The target is Activator of Hsp90 ATPase homologue 1/2-like C-terminal domain-containing protein.

Target sequence: MNTADFTTTILVSQSPEEVFNAVTNVRGWWSEEIEGNTAAQNDQFDYHYEDVHRCKIELIEVIPNQKVVWLVKENYFNFTEDKTEWTGTKPTFEITAKDGKTELRFTHFGLTSEYECFEICRGAWTNYIQNSLKKLIETGKGEPNATGKPQTENEKRLSKS

Starting minibinder: NSERAERLMQFFQQQMAQFARMLQNARENEDDEGSEEQAEELMEQMEDFQKAFMKALEKIMQQ

Folding the sequences together gives this model.
Amino acid sequence: MNTADFTTTILVSQSPEEVFNAVTNVRGWWSEEIEGNTAAQNDQFDYHYEDVHRCKIELIEVIPNQKVVWLVKENYFNFTEDKTEWTGTKPTFEITAKDGKTELRFTHFGLTSEYECFEICRGAWTNYIQNSLKKLIETGKGEPNATGKPQTENEKRLSKS
Amino acid sequence: NSERAERLMQFFQQQMAQFARMLQNARENEDDEGSEEQAEELMEQMEDFQKAFMKALEKIMQQ
């Protein structure tokens, strides 16, 4: 009971349908490099950020305009002793109409302060939900991880001079 | 491994930029309700994130 799952909430003026469409447009708020499908029940996708974090996610429950549940099927963090900490956990999106606005509640069930990654993951989730996803909902454009240009050895040498 | 450290540092810099934008927005928001409290929560999260990140980075640099 004391070890609460990470959760964060945003409130927007857009409709539950607009919020749902943004949530399922994962390339619009988390990473442009998402591979796979992100919108329907049983869809699967892969996320990565370089070799820092990789995961495979399945959408195990999708209730249009109300709820999306992800199951983390595989996970790798390059910075933790247990490289697979997120595996089996459930990032969950719940959408509720509230007094003419829409609340999105994000809860990562299983992500608690018992995990080595917790503070880093909590910070990153706060950024993606409170900044990126909220902007996607409110303006049509989020701040996902961009497709970056590879750094070449020449570029690294030039930057040192 | 210096490549792991470099990529982790890139991730950190990207996340800190997002925190900075959220802090600026919270401080410039005309809605007084909750904006100062939101900024304080963000600052605490930034500090916790930074500490945890530096610890992770130091651990990787020792490998």

All structures and binding effects described here are computed, not measured.

The first mutant combines R7G, Q18N and M22F in the binder's first helix. Arg7 forms a salt bridge with target Asp51, Gln18 hydrogen-bonds to target Asn131, and Met22 lies against target Thr126, Asn127, Gln130 and Asn131. The combination is expected to hurt. The salt bridge and hydrogen bond disappear, and Phe22 covers only the Gln130 and Asn131 part of its patch. Any of these losses could be responsible, and the starting design remains the running best.

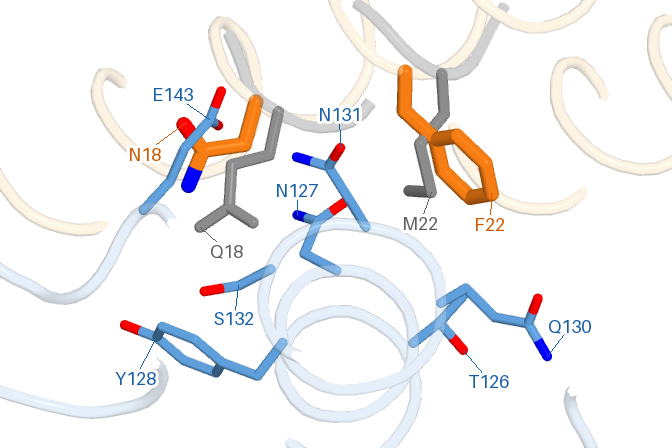
M22F and Q18N near target Asn127, Gln130 and Asn131, with old side chains in gray, new ones in orange and target residues in blue. The close-ups each come from a single predicted structure, whose polar contacts are dashed; the text counts only contacts that most of the models share.

Q38R, A52L, F53L and I60L all fall in the second helix. Gln38 and Phe53 only graze the target, while Ala52 rests on target Ile120 and Ile60 on target Phe79. This mutant is expected to be a much weaker binder. It has no reliable modelled placement, so crowding by the larger Leu52 is only a guess.

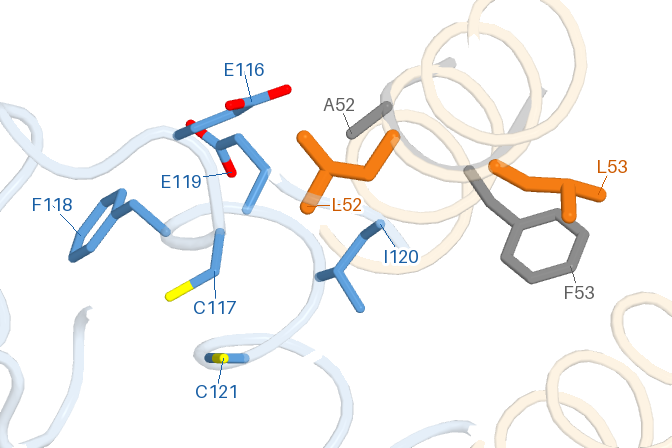
A52L and F53L near target Glu119 and Ile120, overlaid on the starting design's pose.

R7K alters the binder residue that lies along target Glu50 and pairs with Asp51. Predicted binding stays about the same, and the mutation is not kept. Lysine retains the positive charge but merely brushes this loop, which suggests that the salt bridge contributes little.

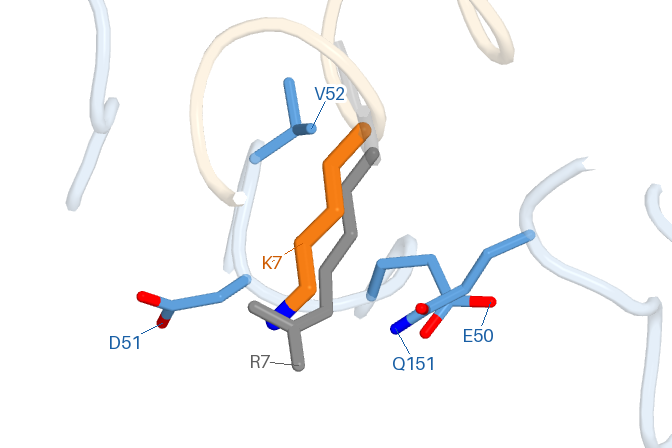
R7K beside target Glu50, Asp51 and Val52.

Next come F11R, Q18M and K59Y. Binder Phe11 sits against target Tyr49, Gln18 bonds to target Asn131, and Lys59 forms salt bridges with target Glu81 and Glu116. Together they are predicted to diminish binding sharply. The complex is too uncertain for new contacts to be read, although putting a charge in place of a hydrophobic ring is one plausible cost.

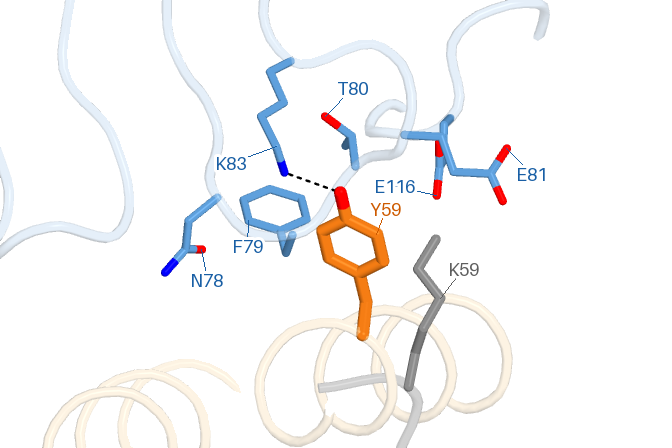
K59Y near target Glu81, Lys83 and Glu116.

R7G, now alone, removes the binder side chain that reaches target Glu50 and Asp51. It is expected to help, and this mutant becomes the running best. Gly7 hardly meets the target, but the backbone of binder Gln10 gains a hydrogen bond to target Tyr49. Glycine usually destabilizes a helix, yet here it may allow a closer approach that neither arginine nor lysine permits.

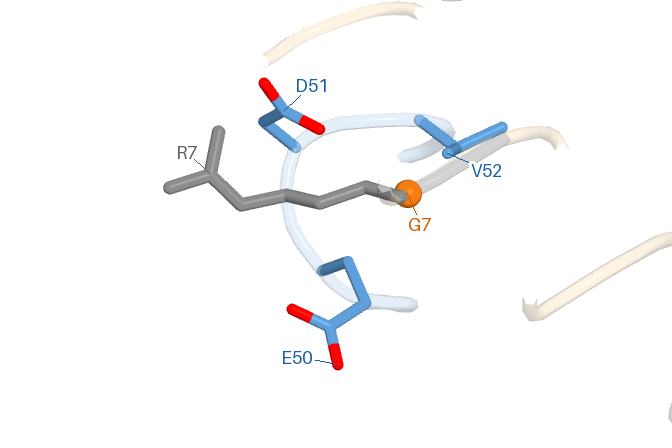
R7G next to target Glu50, Asp51 and Val52.

On that background, Q18N shortens the binder amide that rests on target Asn127 and bonds to Asn131. A weaker binder is expected. Asn18 still touches Asn127 but loses the hydrogen bond, and binder Gln14 loses its bond to target Tyr128. Being one carbon shorter probably leaves the amide out of reach, which may also help explain the first mutant.

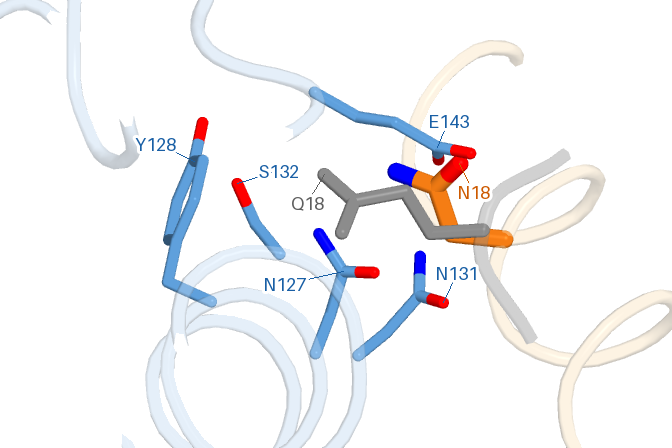
Q18N among target Asn127, Tyr128 and Asn131.

Q15E puts a charge on a first-helix residue that contacts target Ala124 and hydrogen-bonds to Asn127 and Tyr128. The mutation is expected to hurt and is set aside. Glu15 keeps the hydrogen bonds and leans on Tyr128 instead of Ala124. These contacts do not clearly explain the result, though partly burying a carboxylate may be costly in this pose.

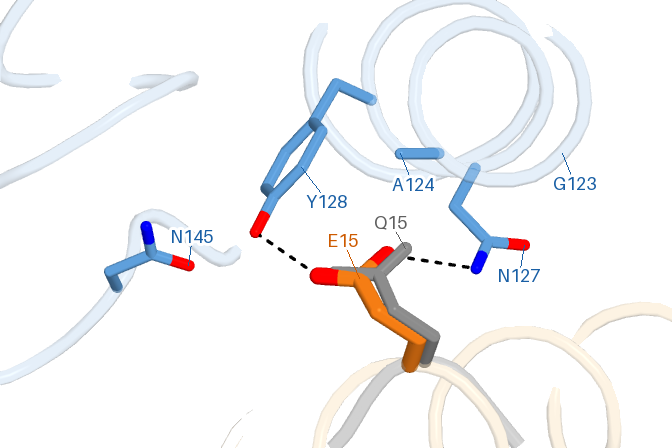
Q15E near target Ala124, Asn127 and Tyr128.

The following mutant carries N1S, F19Y, K55R and A56M. Binder Asn1 and Lys55 have no lasting contacts, Phe19 lies over target Gly123 and Asn127, and Ala56 touches target Phe79. The set is predicted to boost binding, and all four mutations enter the running best. Tyr19 keeps the ring's packing and adds a hydrogen bond to the backbone of Gly123, which has no side chain to shield it. Met56 extends across target Phe79, Glu116 and Ile120, while Arg55 skims target Glu119. Binder Gln18 now bonds to target Asn127 and the Glu143 backbone. The hydroxyl and the fuller hydrophobic packing are both plausible contributors, but neither is tested alone.

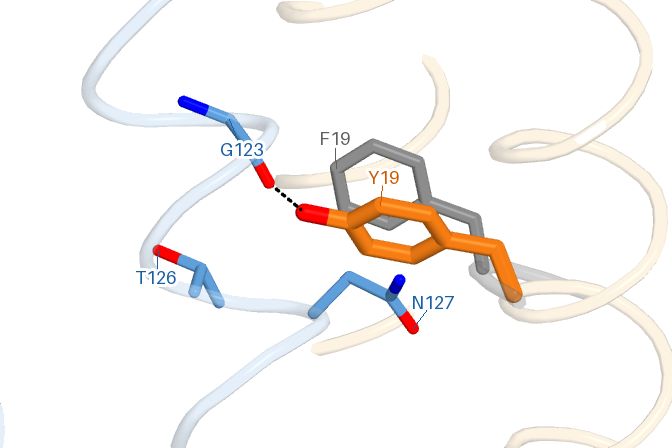
F19Y over target Gly123, Thr126 and Asn127.

Q13A, Q14F and A20Q change the first helix. Of the original residues, only Gln14 engages the target, through a hydrogen bond to Asn145. This trio is predicted to diminish binding. Phe14 gives up that bond to lie against target Tyr49, Tyr128 and Asn145, while the other two positions stay clear. The added aromatic packing looks reasonable, so the contacts leave the decline largely unexplained.

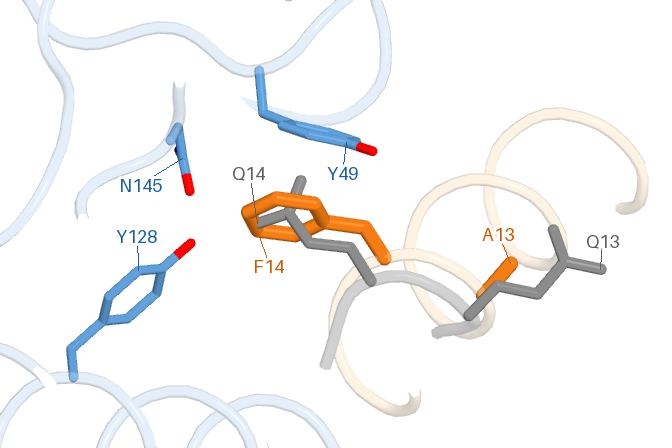
Q14F and Q13A near target Tyr49, Tyr128 and Asn145.

Q18N returns on the current running best, where binder Gln18 touches and bonds to both target Asn127 and Glu143. It is expected to hurt badly. Asn18 keeps only its packing on Asn127. The longer glutamine apparently spans the gap between the target's helix and the Glu143 loop, and asparagine falls short.

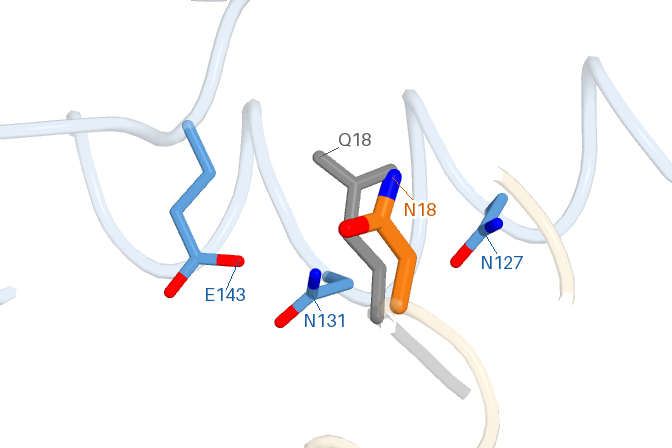
Q18N near target Asn127, Asn131 and Glu143.

F11M, N25G and F49V are tried together. Binder Phe11 contacts target Tyr49 and Ala124, Asn25 grazes target Lys135, and binder Phe49 covers target Ile120 and Gly123. The result is expected to be a far weaker binder. Met11 trades Ala124 for target Val52, Val49 scarcely reaches the surface, and binder Gln15 and Gln18 lose hydrogen bonds to the target's helix. Removing the rings probably underfills the interface, and Gly25 may also loosen the binder's helix.

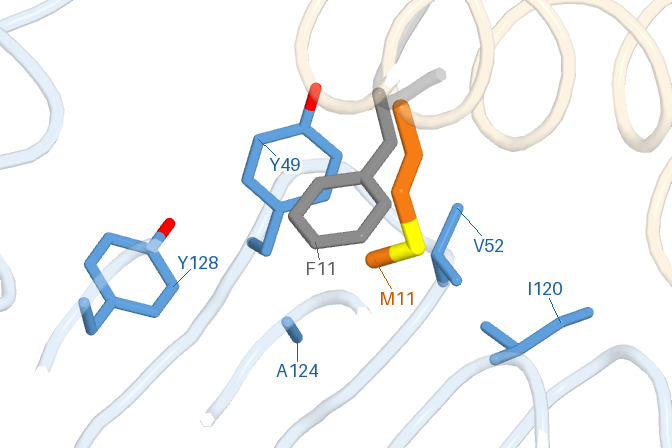
F11M among target Tyr49, Val52, Ile120 and Ala124.

Another mutant joins G7V, Q18V and Y19S. Binder Gly7 sits just off target Tyr49 and Val52, Gln18 links target Asn127 and Glu143, and Tyr19 bonds to the target's Gly123 backbone. These mutations are expected to hurt. Val7 gains contact with target Tyr49, Glu50 and Val52, and Ser19 bonds to target Asn127. However, valine cannot make Gln18's side-chain hydrogen bonds and serine leaves Gly123 uncovered, which likely outweighs the gains.

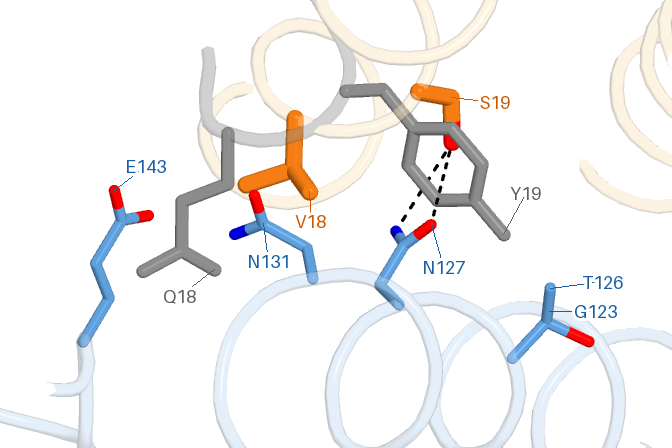
Q18V and Y19S near target Gly123, Asn127, Asn131 and Glu143.

R4Y, Q18H, R21N and Q63Y replace four polar binder residues. Arg4 bonds to the target's Asn78 backbone, Gln18 to target Asn127 and Glu143, and Gln63 to target Glu81, while Arg21 forms a salt bridge with Glu143. A large drop in binding is predicted. Tyr4 only packs on Asn78, His18 bonds to target Asn131 instead, Asn21 makes an uncharged hydrogen bond to Glu143, and Tyr63 loses contact. Binder Tyr19 also leaves target Gly123. The cost may be spread across these scattered losses.

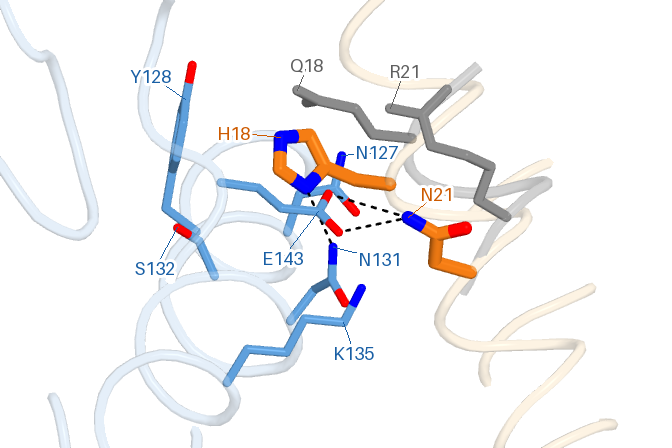
Q18H and R21N near target Asn127, Asn131, Lys135 and Glu143.

Q14F, Q15E and A20Q now appear in one mutant. Binder Gln14 bonds to target Asn145, Gln15 touches target Ala124 and bonds to Asn127 and Tyr128, and Ala20 makes no steady contact. This is expected to be a stronger binder, and it becomes the running best. The pose shifts: Phe14 lies against target Tyr49 and Asn145, and Glu15 contacts Ala124 and Tyr128 while bonding to the latter. Binder Arg4 moves from target Asn78 to Phe79 and Thr80. Each mutation appeared earlier in a less favored mutant, so the benefit seems to depend on context, perhaps because the new pose accommodates the ring and the carboxylate together.

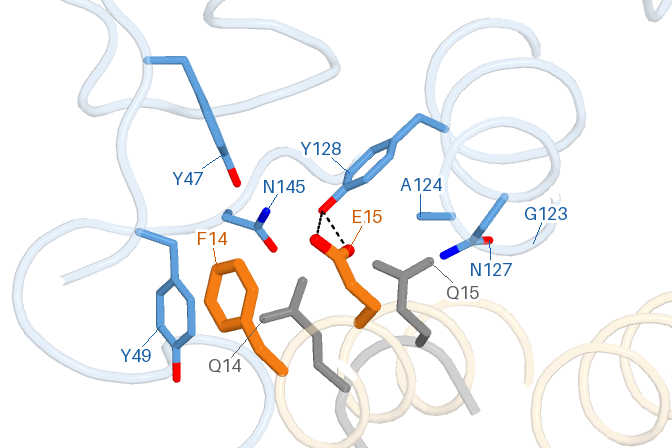
Q15E and Q14F near target Tyr49, Ala124, Tyr128 and Asn145.

Of the binder residues changed by M9R, M22F and Q38K, only Met22 has steady contacts, with target Asn131 and Glu143. Binding is predicted to be essentially unchanged, so the running best stands. Phe22 additionally reaches target Ser132 and Lys135, but binder Asn25 loses its bond to Glu143 and Leu42 its contact with Asn131. Gains and losses may cancel.

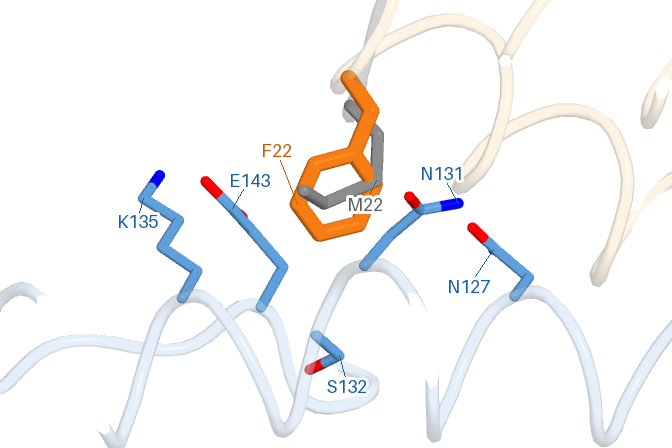
M22F near target Asn131, Ser132, Lys135 and Glu143.

F11I, E15W and L42N alter residues on both helices. Binder Phe11 now nestles among target Val52, Phe79, Ile120 and Ala124, Glu15 bonds to target Tyr128, and Leu42 touches target Asn131. The mutant is expected to bind much more weakly, and no trustworthy pose emerges. Isoleucine might underfill the hydrophobic site, or tryptophan might crowd the target's helix.

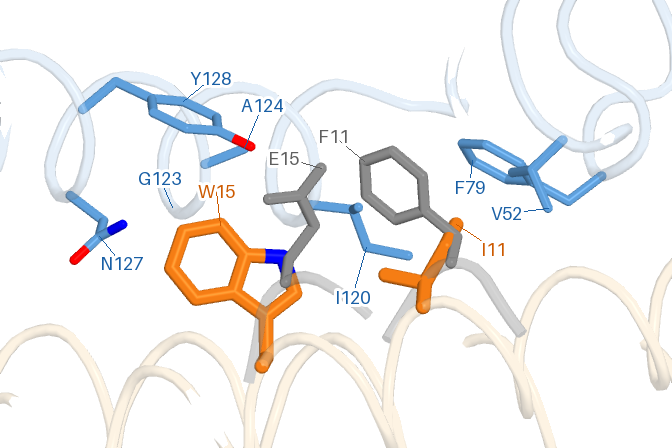
F11I and E15W near target Val52, Phe79, Ala124 and Tyr128.

E15R, A17N, F49W and M56F reverse a charge and enlarge several side chains. Binder Glu15 contacts target Ala124 and Tyr128, Ala17 is free, Phe49 covers target Ile120 and Gly123, and Met56 meets target Phe79 and Glu116. They are expected to hurt substantially. Trp49 and Phe56 keep those partners, and Phe56 adds Ile120, but Arg15 turns to target Asn127. Binder Phe11 loses Ala124, and Gln18 loses Tyr128 and its bond to the Glu143 backbone. The extra bulk may push the first helix out of place.

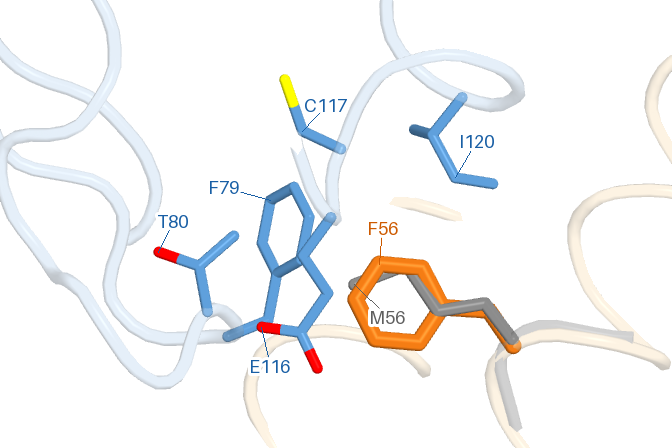
M56F near target Phe79, Glu116 and Ile120.

The best design overall carries N1S, R7G, Q14F, Q15E, F19Y, A20Q, K55R and A56M. It has a confidently modelled interface and is expected to be a much stronger binder than the start.

Final sequence: SSERAEGLMQFFQFEMAQYQRMLQNARENEDDEGSEEQAEELMEQMEDFQKAFMRMLEKIMQQ

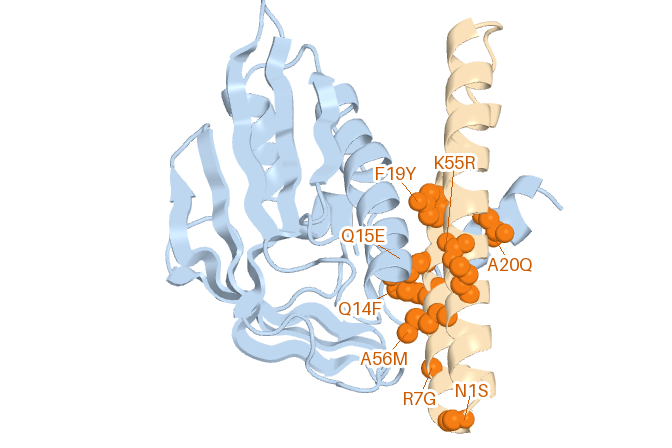
The final complex, with the target in pale blue, the binder in pale orange and side chains that differ from the start as orange spheres.

The predictions favor a hydrophobic center over target Val52, Phe79, Ile120, Gly123 and Ala124, supplied by binder Leu8, Phe11, Phe49 and Met56. Beside it, they favor a tyrosine at binder position 19 to bond to the target's Gly123 backbone, and a glutamine at 18 long enough to reach target Glu143. Binder Phe14 against target Tyr49 and Glu15 against target Tyr128 are favored in combination, alongside Gln20. At the edge, binder Arg4 pairs with target Glu81 and Glu116, and Arg55 with target Glu119, although neither is tested alone. Position 7 does better with glycine than with a long basic side chain.

The clearest thing to avoid is asparagine at binder position 18. Replacing Phe11 or Phe49, or putting serine at 19 or tryptophan or arginine at 15, is also disfavored, though that evidence comes only from combined mutations.